Substitutions in a minibinder against a putative Pseudomonas fluorescens lipoprotein

Target, the putative lipoprotein or possibly one domain of it: MSNTLFRTLALSSPLVLASCTTAAPTASTPVASKAIEAFVDICLKTAPSFAGSAEAAKRFGINDLQDMGFTRIGFTADKNLSVQLSEKECVVTTPEQPDDSLTRQLLSAAQTYSQTPVADRVPSKVRIQDNNFILQHDRNGGEAYVLLRNK

Starting binder, 73 residues: SLKEQLEAILKALQKMLEEDPDDERVRRNIRFAKALIKKIDEKGPDEDILEITEYLFGPNAPHPYEFPKGVLQ

The site on the target combines strands, which carry I73, F75, S82, Q84, E89, V91, T93 and D138, with loops that carry D64, Q66, D67, M68, F70, T71, K79 and N140 to G142. The starting binder sets its second helix against the target's M68 and F70, its third helix against Q66, F75 and K79, and a loop near G141.

All structures and binding effects here come from calculation, not experiment. Each mutant is made from and compared with the baseline, the best design up to that point.

1. What does H63L do in the loop after the binder's third helix? Prediction: The mutant is expected to be a stronger binder and becomes the baseline. The histidine rests against the target's G141. Leucine keeps that contact, reaches the target's F6 and forms a backbone-to-backbone hydrogen bond with G141. A nonpolar side chain plausibly suits the phenylalanine ring better. The binder also shifts, bringing its R28, Y55 and Y65 against the target's F70, I73 and V146 respectively, so the gain may not be purely local.

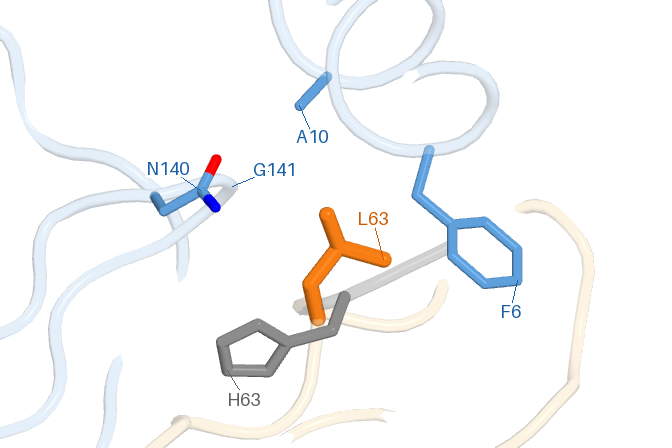
H63L, with the old binder laid onto the new pose, shows the old side chain in gray, the new one in orange and the target's F6, A10, N140 and G141 in blue. Here and below, any dashes link polar atoms that lie close in one sampled model; only those that persist from model to model count as bonds in the text.

2. How does the binder respond to E51R, a charge reversal in its third helix? Prediction: Predicted affinity increases, and the substitution is carried forward. Glutamate lies against the target's F75 and K79 and forms a salt bridge with the lysine. Arginine keeps only the F75 contact, while a shift in pose brings the binder's L56 onto the target's I73. That new hydrophobic contact may outweigh the lost salt bridge, since ion pairs exposed to water often contribute little.

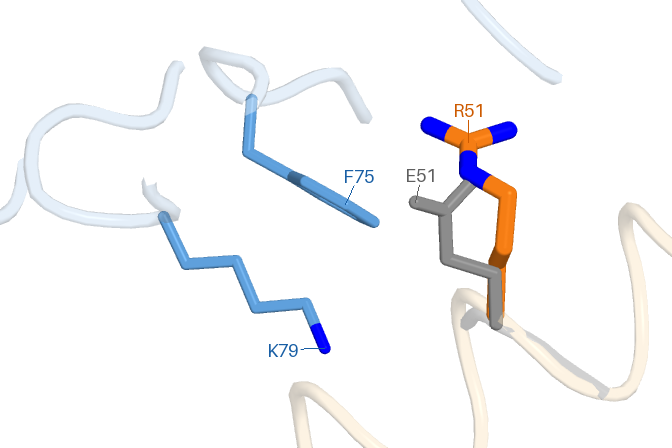
E51R is shown with the target's F75 and K79.

3. What follows from R28V in the binder's second helix? Prediction: The mutant is expected to be a much weaker binder and is dropped. In the baseline, arginine lies along the target's F70, hydrogen-bonds to Q84 and forms a salt bridge with E89. Valine is short and uncharged, makes neither polar interaction and only grazes F70. As the pose moves, the binder's Y65 finds the target's Q84, D138 and A144, but its L56 leaves I73. The new contacts apparently cannot replace arginine's reach and charge.

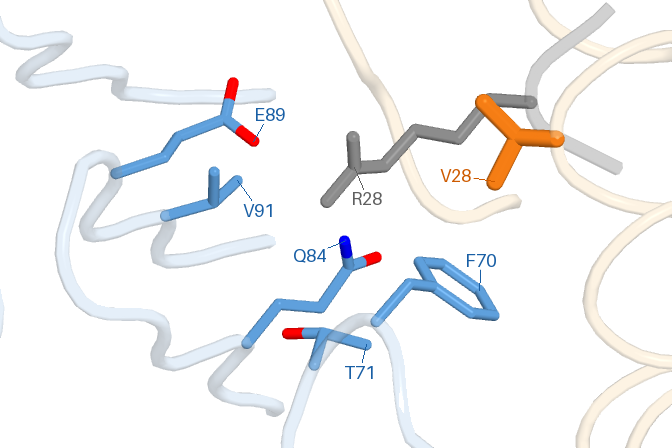
R28V appears beside the target's F70, T71, Q84, E89 and V91.

4. What is the effect of L36N, farther along the binder's second helix? Prediction: Predicted affinity decreases sharply, so leucine stays. It sits against the target's M68, a flexible, nonpolar side chain also touched by the binder's F32, A35 and K39. The mutant cannot be placed reliably on the target, so its contacts are unknown. A likely explanation is that asparagine puts a polar amide into a greasy cluster and is also less suited to a helix.

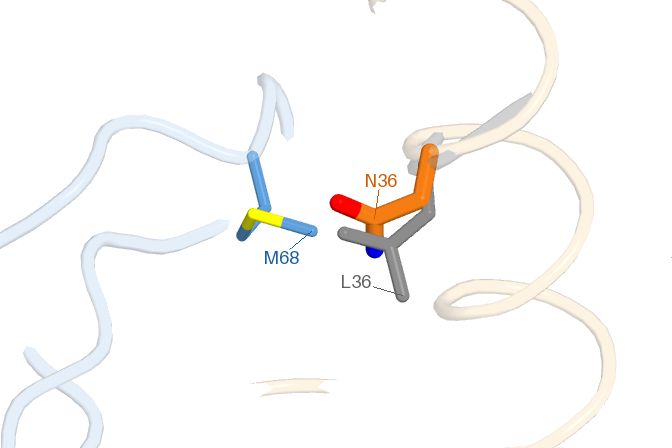
L36N is shown with the target's M68, the mutant laid onto the baseline's pose.

5. How does R28S+I52W fare, changing the binder's second and third helices together? Prediction: A much weaker binder is expected, and neither substitution is kept. The baseline's R28 engages the target's F70, Q84 and E89, while its I52 meets Q66 and I73. No dependable arrangement emerges for the mutant. Serine, like valine, is probably too short to stand in for arginine, and tryptophan may crowd the space at position 52. Their shares in the loss cannot be separated.

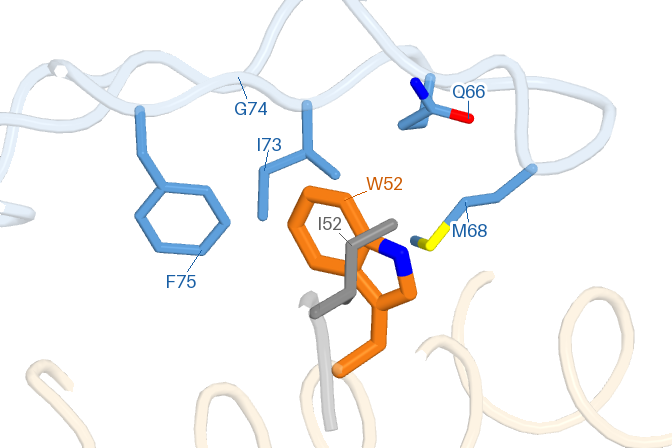
I52W is drawn among the target's Q66, M68, I73, G74 and F75.

6. What happens with F32Y+R51W, again spanning the binder's second and third helices? Prediction: There is a large decrease in predicted affinity, and the baseline stands. The binder's F32 nestles among the target's M68, F70, T71, I73 and Q84. Tyrosine hydrogen-bonds to Q84 but loses I73, while tryptophan at position 51 touches the target's K79 instead of F75. The pose shifts, parting the binder's Y55 from K79 and its L56 from I73. The added hydroxyl, the bulky tryptophan or both may unsettle the fit.

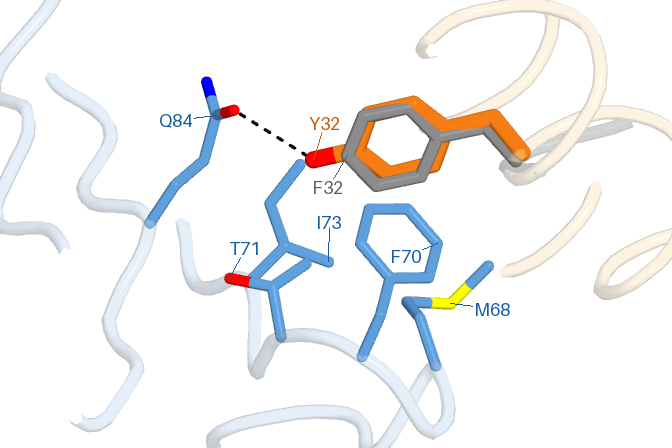
F32Y is shown with the target's M68, F70, T71, I73 and Q84, the old binder laid onto the new pose.

7. What does F32L alone do in the binder's second helix? Prediction: The mutant is expected to be a weaker binder and is set aside. Leucine retains phenylalanine's contacts with the target's M68, F70 and I73 but loses T71 and Q84. It is still hydrophobic, so the cost probably comes from size and shape: a branched chain covers less of this surface than a broad, flat ring.

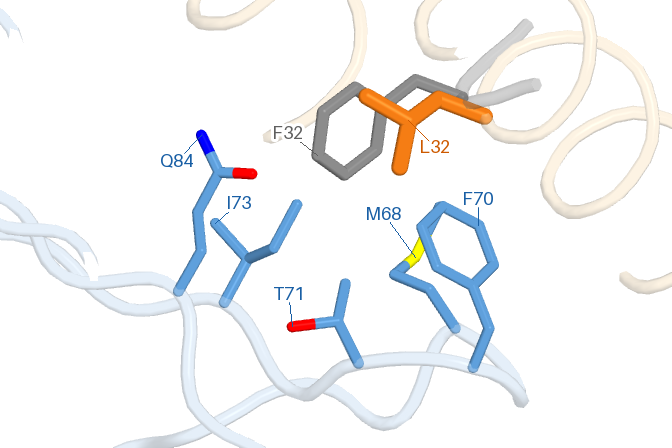
F32L appears with the target's M68, F70, T71, I73 and Q84.

8. What comes of R31A, also in the binder's second helix? Prediction: Predicted affinity is essentially unchanged, and the baseline keeps its arginine. Both side chains touch the target's F70, and neither makes a polar bond with the target. Unlike the binder's R28, this arginine seems to gain little from its length or charge.

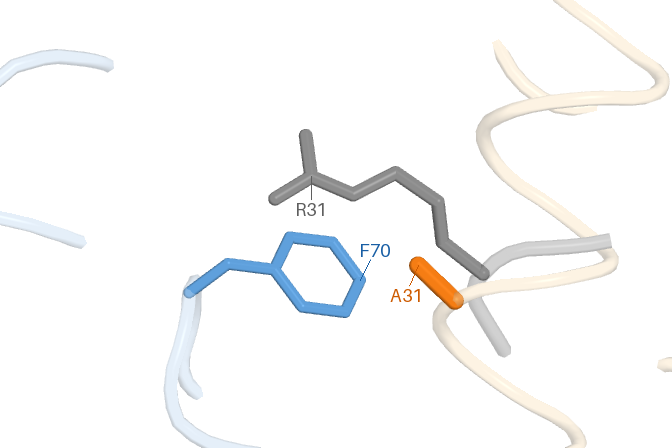
R31A is shown beside the target's F70.

9. How does the binder take R31M+I52V, in its second and third helices? Prediction: The mutant is expected to be a stronger binder and becomes the baseline. Methionine preserves arginine's contact with the target's F70, offering the ring an uncharged, flexible partner. Valine keeps isoleucine's contact with the target's Q66 but no longer reaches I73. The pose adjusts, and the binder's R51 gains a hydrogen bond to the backbone of the target's D64. The smaller valine may let the helix settle differently, but the gain cannot be assigned to either substitution alone.

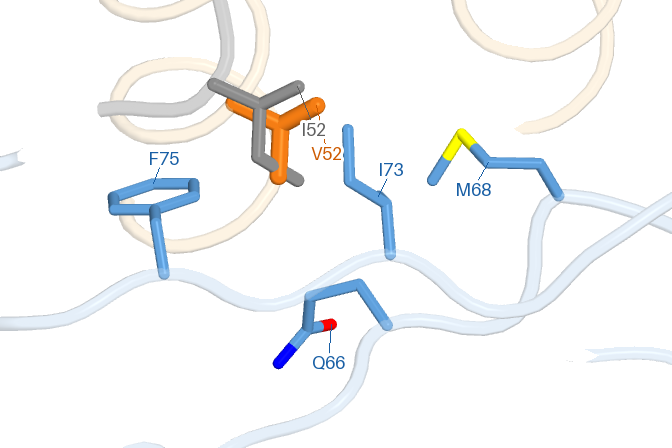
I52V is drawn with the target's Q66, M68, I73 and F75.

10. What is the result of D48N in the binder's third helix? Prediction: Expected affinity stays about level, so the substitution is not adopted. Asparagine rests against the target's Q66 just as aspartate does, suggesting that this contact needs no negative charge. In the shifted pose, the binder's R25, Y65 and E66 gain contacts with the target's N140, E89 and D138 respectively, while its R51 loses the hydrogen bond to D64. These changes may roughly cancel.

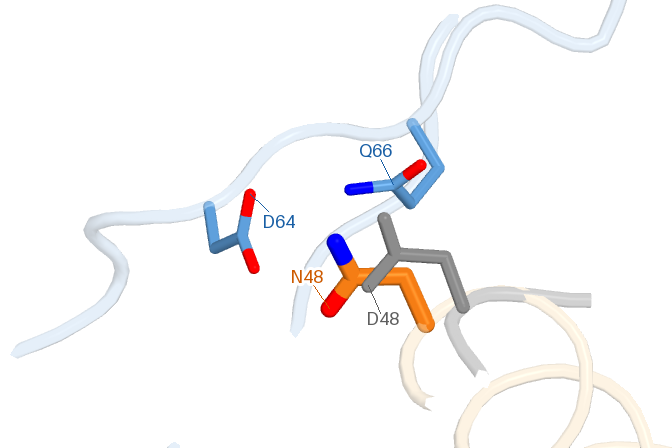
D48N appears near the target's D64 and Q66.

11. What does I37L do in the binder's second helix? Prediction: The mutant is expected to bind about as well as the baseline, which is retained. Neither side chain makes lasting contact with the target. Exchanging similar hydrophobic residues away from the binding face presumably disturbs little.

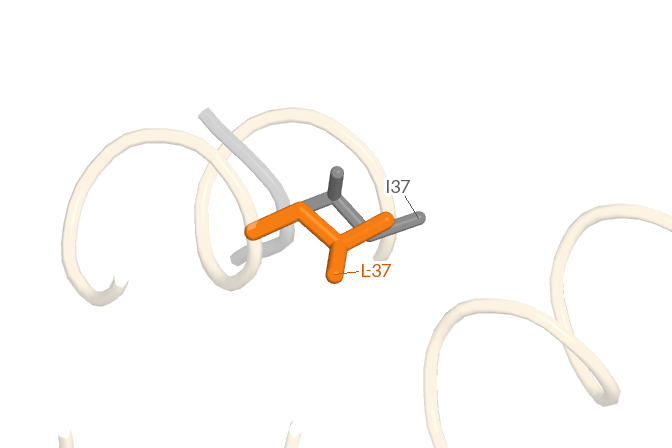
I37L is shown with no target residue close enough to draw.

12. How does M31W fare in the binder's second helix? Prediction: Predicted affinity decreases steeply, and methionine stays. The baseline's M31 leans on the target's F70, but the mutant yields no trustworthy complex. Arginine, alanine and methionine all fit here, being either flexible or small. Tryptophan's rigid double ring may leave too little room for F70, despite the general tendency of aromatic rings to pair.

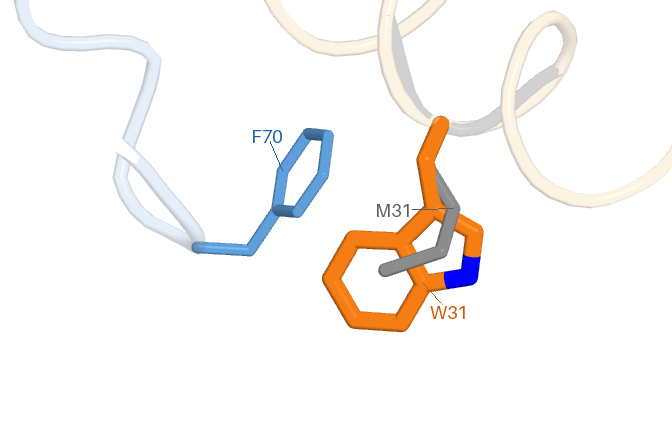
M31W is shown by the target's F70, the mutant laid onto the baseline's pose.

13. What follows from R51K in the binder's third helix? Prediction: No appreciable change in affinity is expected, and arginine is retained. Lysine keeps the contact with the target's F75 but lacks arginine's hydrogen bond to the D64 backbone. The pose shifts, and the binder's R25 meets the target's N140. That hydrogen bond therefore looks dispensable, and either long, positively charged side chain seems to serve.

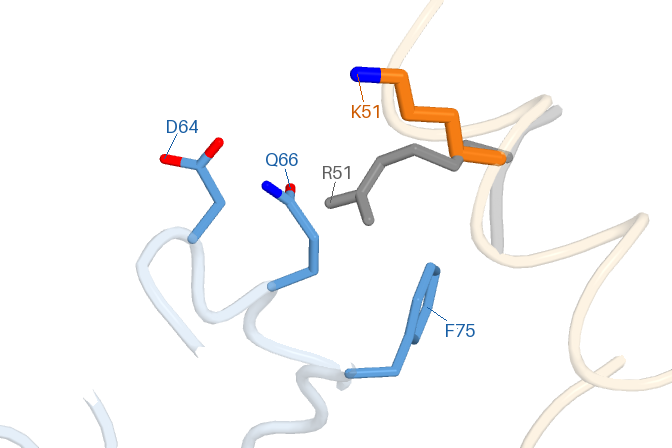
R51K is drawn with the target's D64, Q66 and F75.

14. What happens with L56K in the binder's third helix? Prediction: The mutant is expected to be a far weaker binder and is discarded. Leucine makes a nonpolar contact with the target's I73, whereas the lysine mutant's position on the target is too uncertain to interpret. Forcing a charge against isoleucine would probably cost it surrounding water without supplying a partner, and could also disturb the binder's own packing.

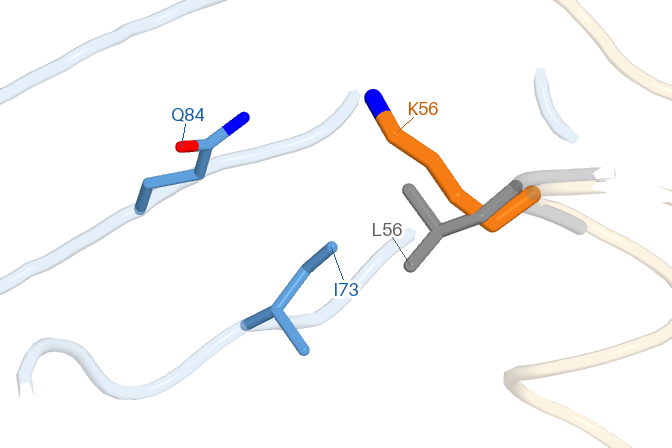
L56K is shown with the target's I73 and Q84, the mutant laid onto the baseline's pose.

15. What is the effect of Q5E in the binder's first helix? Prediction: Predicted affinity holds roughly steady, and the baseline is unchanged. Neither glutamine nor glutamate consistently touches the target, so the added charge probably has little to act on. Elsewhere, the binder's R25 meets the target's N140 and the backbone of its E66 hydrogen-bonds to D138, without evident benefit.

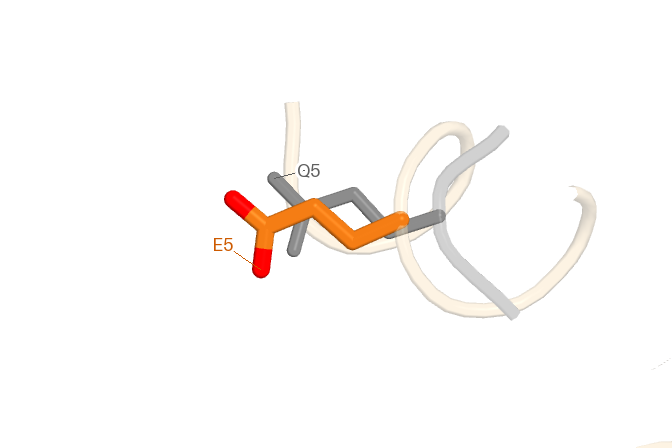
Q5E is shown with no target residue near enough to include.

16. How does the binder respond to F32I in its second helix? Prediction: A large decrease in affinity is predicted, so phenylalanine stays. Isoleucine holds on to the target's M68 and F70 but gives up T71, I73 and Q84. The pose moves, and the binder's R51 loses its hydrogen bond to the target's D64. Because isoleucine branches close to the backbone, it probably fills this space even less well than leucine, which still reaches I73.

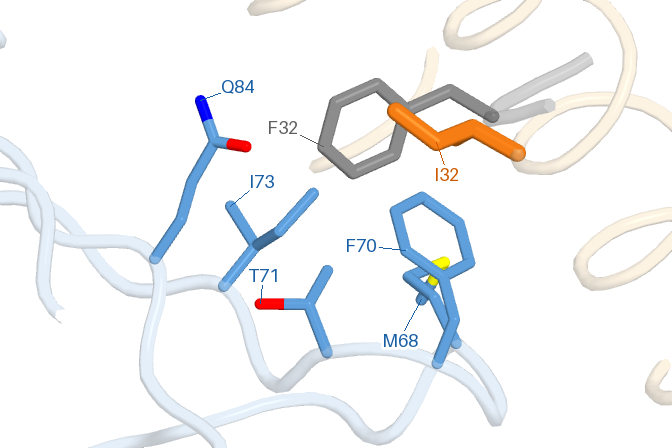
F32I appears among the target's M68, F70, T71, I73 and Q84.

17. What comes of F32K at the same binder position? Prediction: The mutant is expected to be a much weaker binder and is not kept. Phenylalanine spans the target's M68, F70, T71, I73 and Q84, while the lysine mutant has no reliable placement. Lysine lacks the ring's breadth and would bring a charge into largely nonpolar surroundings, either of which could account for the loss.

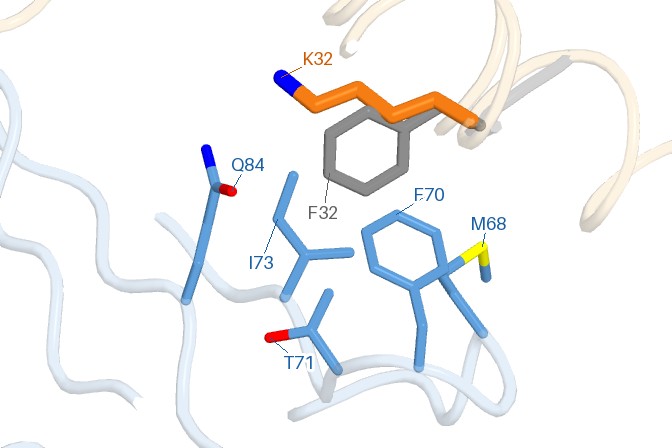
F32K is shown with the target's M68, F70, T71, I73 and Q84, the mutant laid onto the baseline's pose.

The best design overall is mutant 9, which carries R31M+E51R+I52V+H63L. It is expected to be a much stronger binder than the starting design, and its interface is modelled with confidence.

Final binder: SLKEQLEAILKALQKMLEEDPDDERVRRNIMFAKALIKKIDEKGPDEDILRVTEYLFGPNAPLPYEFPKGVLQ

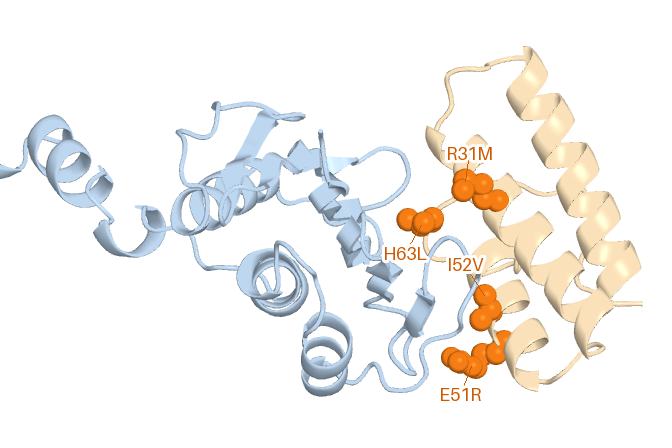
The whole final complex has the target in pale blue, the binder in pale orange and the side chains that differ from the start as orange spheres.

What does this target want from a binder? The predictions favor close nonpolar cover of its M68, F70 and I73, supplied by phenylalanine at binder position 32 and leucines at 36 and 56. Beside these, they favor arginine at binder position 28, reaching the target's Q84 and E89. In the final model, the binder's R25, K39 and Y55 add polar bonds to the target's D138 and N140, D67, and S82 respectively, though no mutant tests them.

Around that center, the predictions favor arginine or lysine at binder position 51, near the target's F75, and methionine at 31 together with valine at 52. They also prefer leucine to histidine at binder position 63, although in the final model it is the neighboring P64 that touches the target's G141. Conservative substitutions at binder positions 5, 37 and 48 make little predicted difference. The changes to avoid are shortening the binder's R28, replacing the ring of F32, putting polar or charged side chains at 36 or 56, and placing tryptophan at 31.